The target is the sulfurtransferase TusA from Alphaproteobacteria: MQGKQDAVNGVARVTENTLDLMGLKCPLPVLKTKKALSRLNAGAELTVQTTDPMAEIDIPHFCQEQGHTLVNKEKTETGHSFVIRKG

The starting binder is an antibody Fv: VH: QVQLVQSGAEVKKPGSSVKVSCKASGGTFSNVIISWVRQAPGQGLEYLGYIVPTLGITNYNEKFKGRVTITADKSTSTAYMELSSLRSEDTAVYYCARSNHFYYLTDDDEEVWGQGTMVTVSS VL: DVVMTQSPLSLPVTLGQPASISCRSSQSLDEELPHLFLNWFQQRPGQSPRRLIYKASNRASGVPDRFSGSGSGTDFTLKISRVEAEDVGVYYCMQSLFLPPTFGQGTKLEIK

Here is the predicted structure of the unmutated complex.
Amino acid sequence: MQGKQDAVNGVARVTENTLDLMGLKCPLPVLKTKKALSRLNAGAELTVQTTDPMAEIDIPHFCQEQGHTLVNKEKTETGHSFVIRKG
Amino acid sequence: QVQLVQSGAEVKKPGSSVKVSCKASGGTFSNVIISWVRQAPGQGLEYLGYIVPTLGITNYNEKFKGRVTITADKSTSTAYMELSSLRSEDTAVYYCARSNHFYYLTDDDEEVWGQGTMVTVSS
Amino acid sequence: DVVMTQSPLSLPVTLGQPASISCRSSQSLDEELPHLFLNWFQQRPGQSPRRLIYKASNRASGVPDRFSGSGSGTDFTLKISRVEAEDVGVYYCMQSLFLPPTFGQGTKLEIK
């Protein structure tokens, strides 16, 4: 019970940020995620939706390298949905 | 230092297939892309496709759709490119190249090329 | 496919003098981060290509600092501040944003 509940309980957060990256291929999903996060304050959460299988490698790696938290990763009908908390 | 060593030259008949190997030494296949590029005699460079060995994910130039297959064996650190239904215009030197998958996020990447494999298609 | 057009295709240069090679893409590479997708390669006679410049202006490891790259959008340039004998070869630009990745026609640099 860490991801979303920890964000609600412990950190001020932006209420809604969703980025639709379906149909985009490497490296664009991770680059656009990086840009979207640069406009948010620390502790804010961004939901990212992808179809490119490379995003499963790129987005977690980006989060680790840049100090963001991958709060949730969920398989969808066509790809994945990621929830990222800006560090 | 990582080195890429490719299999030797081949002479093939039209309609046959060729499979070129590319073995990495001095490094792993973790977090890399292996790309294949060809160069016809006296001509420029043409991209064929790539593989991400850790996931087996491939991408092919649509020009070669249906004729190119790229694979990798992590246990031997070897990538392969197979071209089927060979034609005389497929005569070229075929190169493999290794790069860091994440170079577009960082500035600290190297790219290494194999020595090339001459494939001659003649009847 | 995105066409990469190099100019000139043949570049005779006096030893010790500067050289400049132009590369233009048929589509803009400047949507958001255009510089990330432009590369320059050197192919010396009888050798495999090697990457000289990545991200339009970053020198790859081991590349002498007489090589520099610049540009954005559709127009990119490779410069050699003082040409040395070892610089003889063919130079290619390459874009990696659009599938398939595509190379320019090549510029043959030679000492006159």
């Amino acid at each position: 019970m860490q991801g979303k509940q920890d964000a609600v309980n412990g950190v001020a957060r932006v209420t809604e940020n969703t980025l639709d990256l379906m149909g985009l291929k490497c490296p664009l999903p991770v680059l656009k995620t990086k840009k979207a996060l640069s406009r948010l304050n620390a502790g804010a959460e961004l939901t990212v939706q992808t179809t490119d299988p490379m995003a499963e490698i790129d987005i977690p790696h980006f989060c680790q390298e840049q100090g963001h938290t991958l709060v949730n990763k969920e398989k969808t009908e066509t790809g994945h949905s990621f929830v990222i908390r800006k560090g | 230092q990582v080195q890429l060593v490719q299999s030797g030259a081949e002479v093939k008949k039209p309609g046959s297939s060729v499979k070129v190997s590319c073995k990495a030494s001095g490094g792993t296949f973790s977090n890399v892309i292996i790309s294949w590029v060809r160069q016809a005699p006296g001509q420029g460079l043409e991209y064929l496709g790539y593989i991400v060995p850790t996931l087996g994910i491939t991408n092919y130039n649509e020009k070669f759709k249906g004729r190119v297959t790229i694979t990798a064996d992590k246990s031997t650190s070897t990538a392969y490119m197979e071209l089927s239904s060979l034609r005389s215009e497929d005569t070229a030197v075929y190169y493999c190249a290794r790069s860091n998958h994440f170079y577009y996020l960082t500035d600290d990447d190297e790219e290494v090329w194999g020595q090339g494999t001459m494939v001659t298609v003649s009847s | 496919d995105v066409v990469m057009t190099q100019s000139p295709l043949s570049l005779p240069v006096t030893l010790g003098q500067p050289a400049s090679i132009s590369c233009r893409s048929s589509q803009s590479l400047d949507e958001e981060l255009p510089h990330l997708f432009l590369n320059w390669f050197q192919q010396r006679p009888g050798q495999s290509p090697r990457r000289l410049i990545y991200k339009a202006s970053n020198r790859a490891s081991g590349v002498p600092d007489r090589f520099s790259g610049s540009g954005s959008g559709t127009d990119f340039t490779l410069k050699i501040s003082r040409v040395e004998a070892e610089d003889v070869g063919v130079y290619y630009c390459m874009q990696s944003l659009f599938l398939p990745p595509t190379f320019g026609q090549g510029t043959k640099l030679e000492i006159k």

The site spans two helical stretches of TusA and an adjoining loop. On one side, target Cys26, Pro27, Leu28, Val30 and Leu31 form a nonpolar patch flanked by lysines. On the other, target Met54, Ile57, His61 and Phe62 surround the acidic Asp58. Residues are numbered sequentially along each chain, without an antibody numbering scheme.

All structures and outcomes here are computed predictions, untested by experiment. Each mutant is built on and compared with the incumbent, the best design so far.

After heavy-chain Ile57→Trp / light-chain Phe37→Tyr, the predicted interface is less stable. The isoleucine touches target Met54 in the incumbent, and the phenylalanine covers target Pro27 and Leu31. Both replacements add bulk, but the mutant cannot be placed reliably, and neither can be blamed alone.

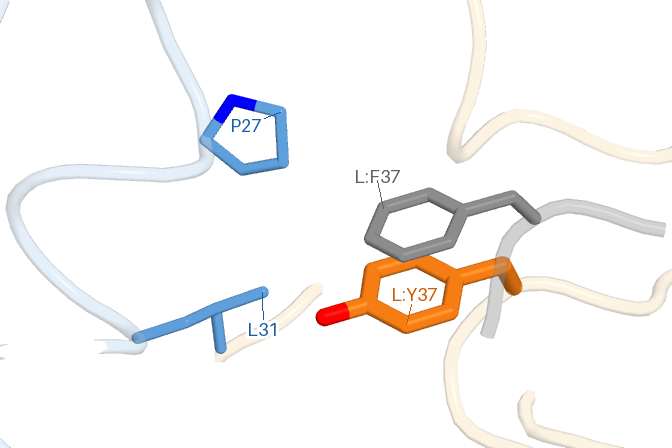
Light-chain Phe37→Tyr, with the old side chain gray, the new one orange, and target Pro27 and Leu31 blue. Only one of the repeated predictions is pictured each time, with dashes for its possible hydrogen bonds; a bond that most other predictions lack is treated as absent in the text.

When heavy-chain Val52→Leu / Phe102→Tyr is introduced, predicted binding is essentially unchanged, so the incumbent stays. Leucine reaches target Met54, which valine only grazes, while the new ring keeps target His61 and trades Ile57 for Asp58. Heavy-chain Tyr104 loses its contact with target Cys26 and its hydrogen bond to Asp58, so gains and losses may cancel.

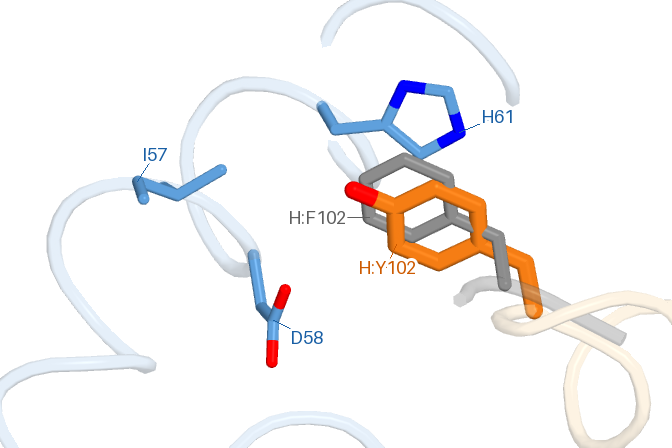
Heavy-chain Phe102→Tyr with target Ile57, Asp58 and His61.

The modelled interaction with the light-chain Leu99→Ser mutant is about the same, and the mutation is not kept. Leucine only brushes target Lys25 and serine makes no steady contact, so there seems little to lose.

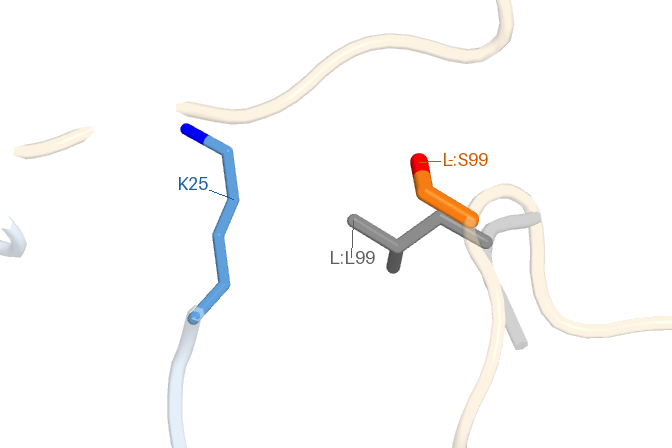
Light-chain Leu99→Ser with target Lys25.

Calculations indicate that light-chain Phe37→His disfavors complex formation. No dependable pose emerges, but a more polar ring is plausibly a poorer partner for target Pro27 and Leu31, whose side chains offer no hydrogen bonds.

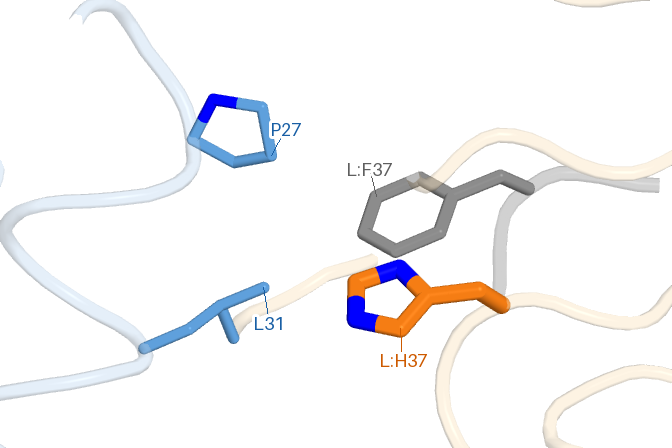
Light-chain Phe37→His with target Pro27 and Leu31.

The interface after light-chain Leu33→Asn is predicted to be less stable. Leucine lies against target Leu31, and a polar amide probably makes a poor substitute in that hydrophobic pairing, though the mutant's placement is uncertain.

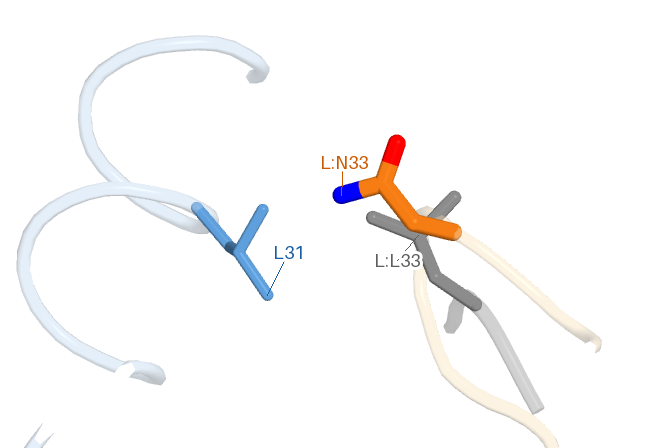
Light-chain Leu33→Asn, laid onto the earlier design's pose, with target Leu31.

With heavy-chain His101→Tyr in the incumbent, computed binding weakens. Histidine does two jobs, resting against target Met54 and hydrogen bonding to Asp58. The longer tyrosine may be unable to do both, although there is no trustworthy structure to confirm this.

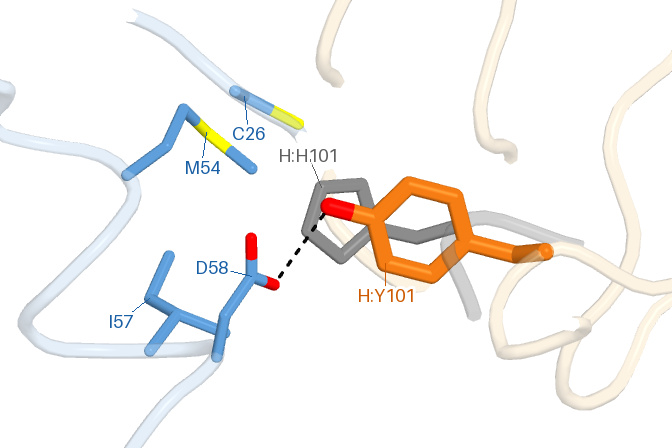
Heavy-chain His101→Tyr with target Cys26, Met54, Ile57 and Asp58.

The predicted interaction with the heavy-chain Ile57→Met / light-chain Leu33→Lys mutant suffers. The original residues meet target Met54 and Leu31, respectively. Extra flexibility at the first position or charge at the second could be responsible, but the new contacts are unresolved.

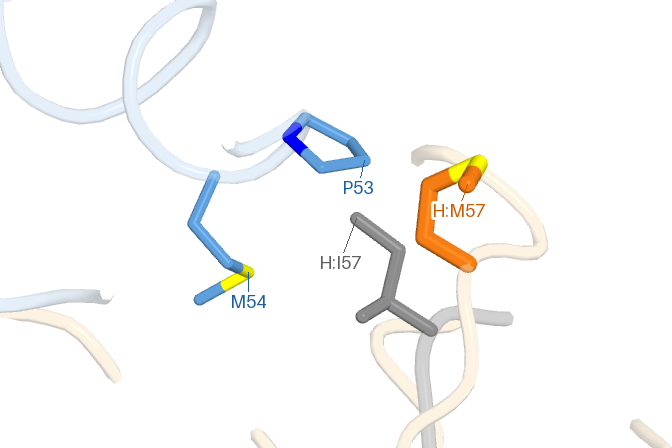
Heavy-chain Ile57→Met with target Pro53 and Met54.

Light-chain Leu36→Lys is calculated to disfavor the complex. This leucine also touches target Leu31. The mutant finds no convincing pose, perhaps because it brings a positive charge to a greasy patch already bordered by lysines.

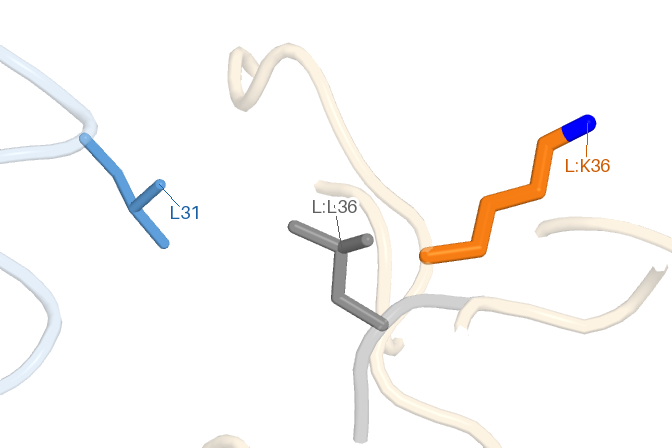
Light-chain Leu36→Lys with target Leu31.

After light-chain Phe37→Leu, the modelled interface is more stable, and this mutant becomes the incumbent. Leucine keeps target Pro27 but gives up Leu31. Meanwhile, light-chain Pro34 gains contact with target Leu31 and Lys34, and light-chain Phe98 with target Leu28. A smaller side chain that remains nonpolar may let the surrounding loops settle closer.

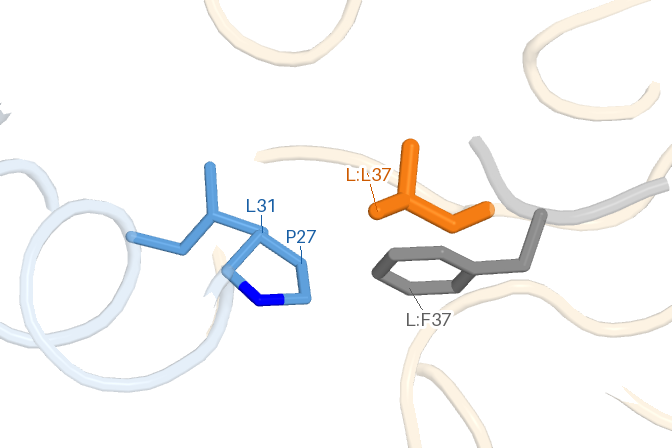
Light-chain Phe37→Leu with target Pro27 and Leu31.

Introducing heavy-chain Phe102→Ile / light-chain Leu33→Trp weakens predicted binding. Isoleucine holds target His61 but loses Ile57, while tryptophan keeps target Lys32 and shifts from Leu31 to Leu28. Heavy-chain His101 also slips off target Met54. Both sides of the site are disturbed, so the cost cannot be assigned to one mutation.

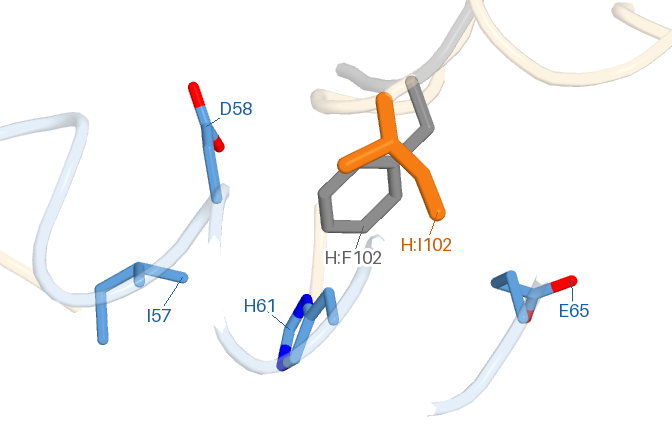
Heavy-chain Phe102→Ile with target Ile57, Asp58, His61 and Glu65.

The computed interaction with the light-chain Leu33→Phe mutant suffers. The ring meets target Lys35 instead of Leu31 and Lys32, and light-chain Pro34 loses target Lys34. Shape appears to matter here as well as hydrophobicity.

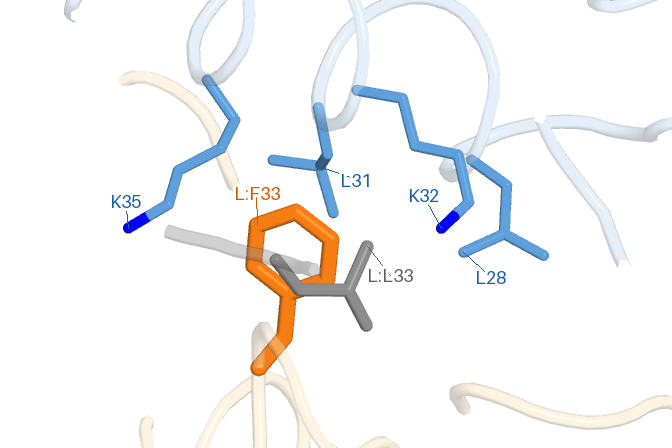
Light-chain Leu33→Phe with target Leu28, Leu31, Lys32 and Lys35.

Calculations indicate that heavy-chain Tyr104→Val strongly disfavors complex formation. Tyrosine bridges the site, touching target Cys26, Pro27 and Val30 while hydrogen bonding to Asp58. Valine has neither the reach nor the hydroxyl, which may explain why no reliable arrangement emerges.

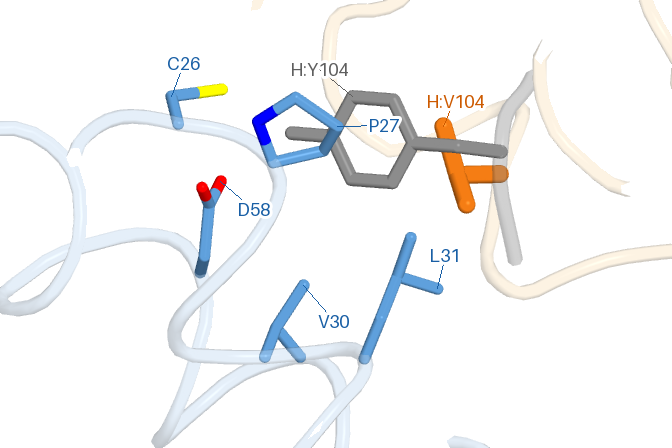
Heavy-chain Tyr104→Val with target Cys26, Pro27, Val30, Leu31 and Asp58.

The interface after heavy-chain Tyr50→Phe / Asn59→Tyr is predicted to be far less stable. In the incumbent, the tyrosine only skims target Cys26 and Met54, and the asparagine target Lys25. These faint contacts do not explain so large a loss, and the mutant's geometry is uncertain.

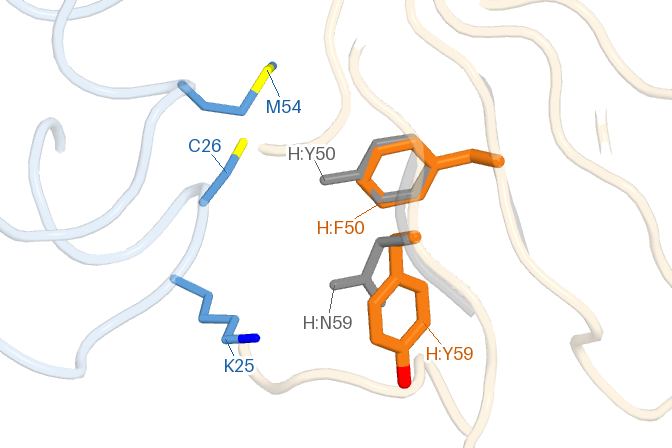
Heavy-chain Tyr50→Phe / Asn59→Tyr, laid onto the earlier design's pose, with target Lys25, Cys26 and Met54.

When heavy-chain Leu55→Tyr is introduced, predicted binding improves greatly, and the mutation joins light-chain Leu37 in the incumbent. Tyrosine contacts target Ile57 as leucine does, and heavy-chain Tyr50 now rests against target Met54. The broad ring may cover the isoleucine better and help seat this loop against the helix.

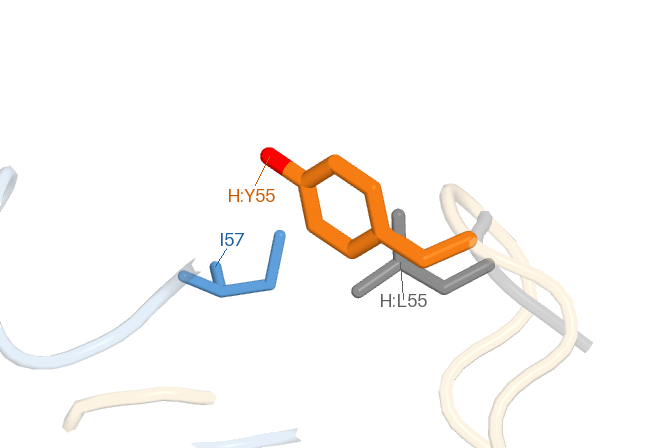
Heavy-chain Leu55→Tyr with target Ile57.

The modelled interaction with the heavy-chain Tyr50→His / light-chain Leu33→Ile mutant suffers. Histidine lets go of target Met54, and isoleucine retains target Leu31 and Lys32 but drops Leu28. Although heavy-chain Tyr104 gains target Leu31, heavy-chain Val52 loses target Met54, and heavy-chain His101 and Phe102 lose target Ile57. This suggests a general loosening, to which either mutation could contribute.

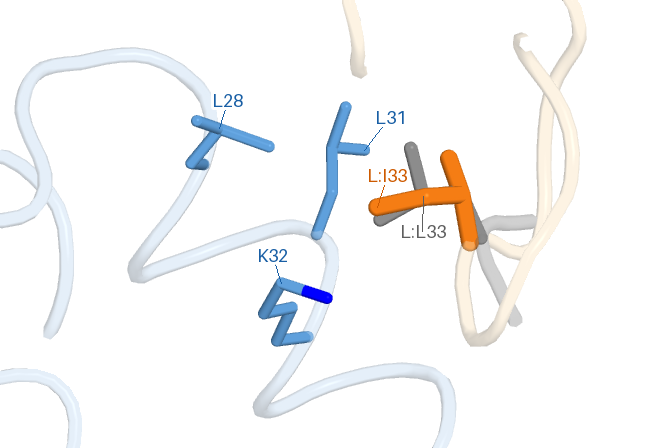
Light-chain Leu33→Ile with target Leu28, Leu31 and Lys32.

Light-chain Pro34→Leu / Leu99→Ser is calculated to favor the complex, and both mutations are carried forward. Proline touches target Leu31 and Lys34, whereas its replacement has no lasting contact; serine keeps target Lys25. Nearby, light-chain Asp30 gains a salt bridge to target Lys32, and light-chain Glu32 switches its bridge from target Arg39 to Lys35. Light-chain Leu36 regains target Leu31 as light-chain Leu33 leaves target Leu31 and Lys32. Since the serine alone is neutral in an earlier background, removing the rigid proline may be what rearranges the loop, but no mutant isolates it.

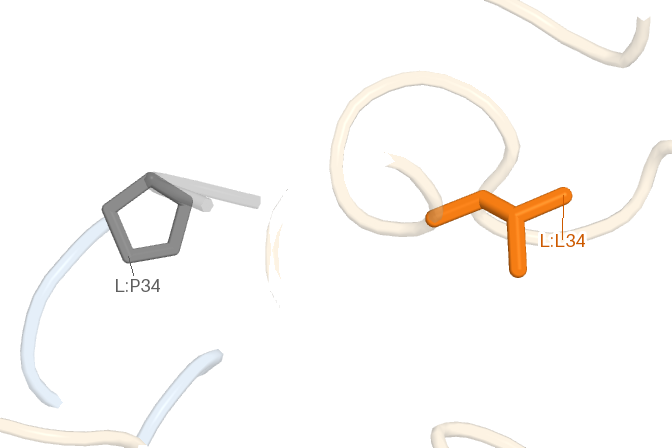
Light-chain Pro34→Leu, with the old binder laid onto the new pose and no target residue close enough to draw.

After heavy-chain Tyr104→His, the computed interface is far less stable. Histidine preserves the hydrogen bond to target Asp58 and the contact with Pro27, but loses the packing against Cys26, Val30 and Asp58. The light-chain Asp30 salt bridge and Leu36 contact also disappear. The hydrogen bond alone is apparently not enough.

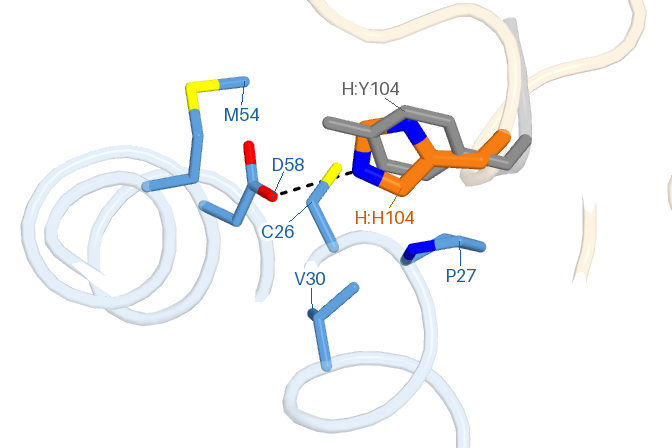
Heavy-chain Tyr104→His with target Cys26, Pro27, Val30, Met54 and Asp58.

When heavy-chain Tyr104→Val is introduced into this newer incumbent, predicted binding weakens sharply. Valine touches only target Pro27 and Leu31, with no bond to Asp58. Heavy-chain Leu105 loses target Val30 and both light-chain salt bridges break, suggesting that the tyrosine helps position both chains.

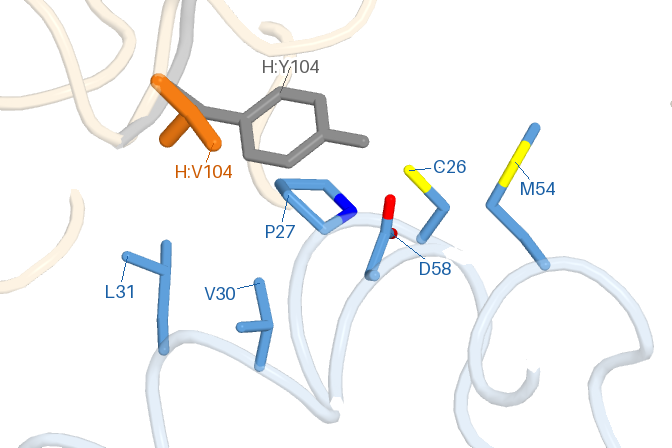
Heavy-chain Tyr104→Val with target Cys26, Pro27, Val30, Leu31, Met54 and Asp58.

The best design of the series carries heavy-chain Leu55→Tyr and light-chain Pro34→Leu / Phe37→Leu / Leu99→Ser. It ranks far above the start, and its interface is predicted with confidence.

Its sequence is: VH: QVQLVQSGAEVKKPGSSVKVSCKASGGTFSNVIISWVRQAPGQGLEYLGYIVPTYGITNYNEKFKGRVTITADKSTSTAYMELSSLRSEDTAVYYCARSNHFYYLTDDDEEVWGQGTMVTVSS VL: DVVMTQSPLSLPVTLGQPASISCRSSQSLDEELLHLLLNWFQQRPGQSPRRLIYKASNRASGVPDRFSGSGSGTDFTLKISRVEAEDVGVYYCMQSLFSPPTFGQGTKLEIK

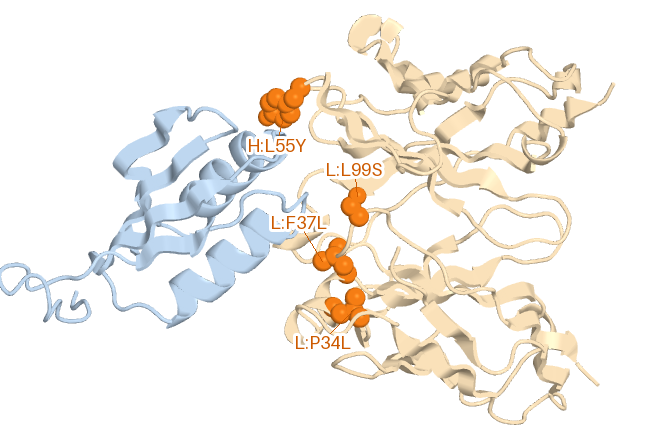
The whole final complex, with the target pale blue, the binder pale orange, and side chains that differ from the start as orange spheres.

Against TusA, the predictions favor broad nonpolar coverage around hydrogen bonds to target Asp58. Heavy-chain Tyr104 has the clearest support, supplying both a large ring and a hydroxyl, while heavy-chain His101 provides a compact second partner for the aspartate. Target Met54, Ile57 and His61 suit aromatic neighbors, especially heavy-chain Tyr55, alongside Tyr50 and Phe102. Aliphatic heavy-chain Val52, Ile57 and Leu105 fill in around them.

On the light chain, the predictions favor leucines at positions 36 and 37 against target Leu31 and Pro27. Light-chain Leu97 and Phe98 cover target Leu28, and acidic light-chain Asp30 and Glu32 pair with target Lys32 and Lys35. Light-chain position 99 tolerates serine, which is favored in combination with leucine at 34.

The changes to avoid, on these predictions, are polar or positively charged replacements beside target Leu31, aromatic rings at light-chain 33 or 37, tyrosine at heavy-chain 101, and the paired substitutions involving heavy-chain Tyr50. Above all, they argue against shrinking heavy-chain Tyr104.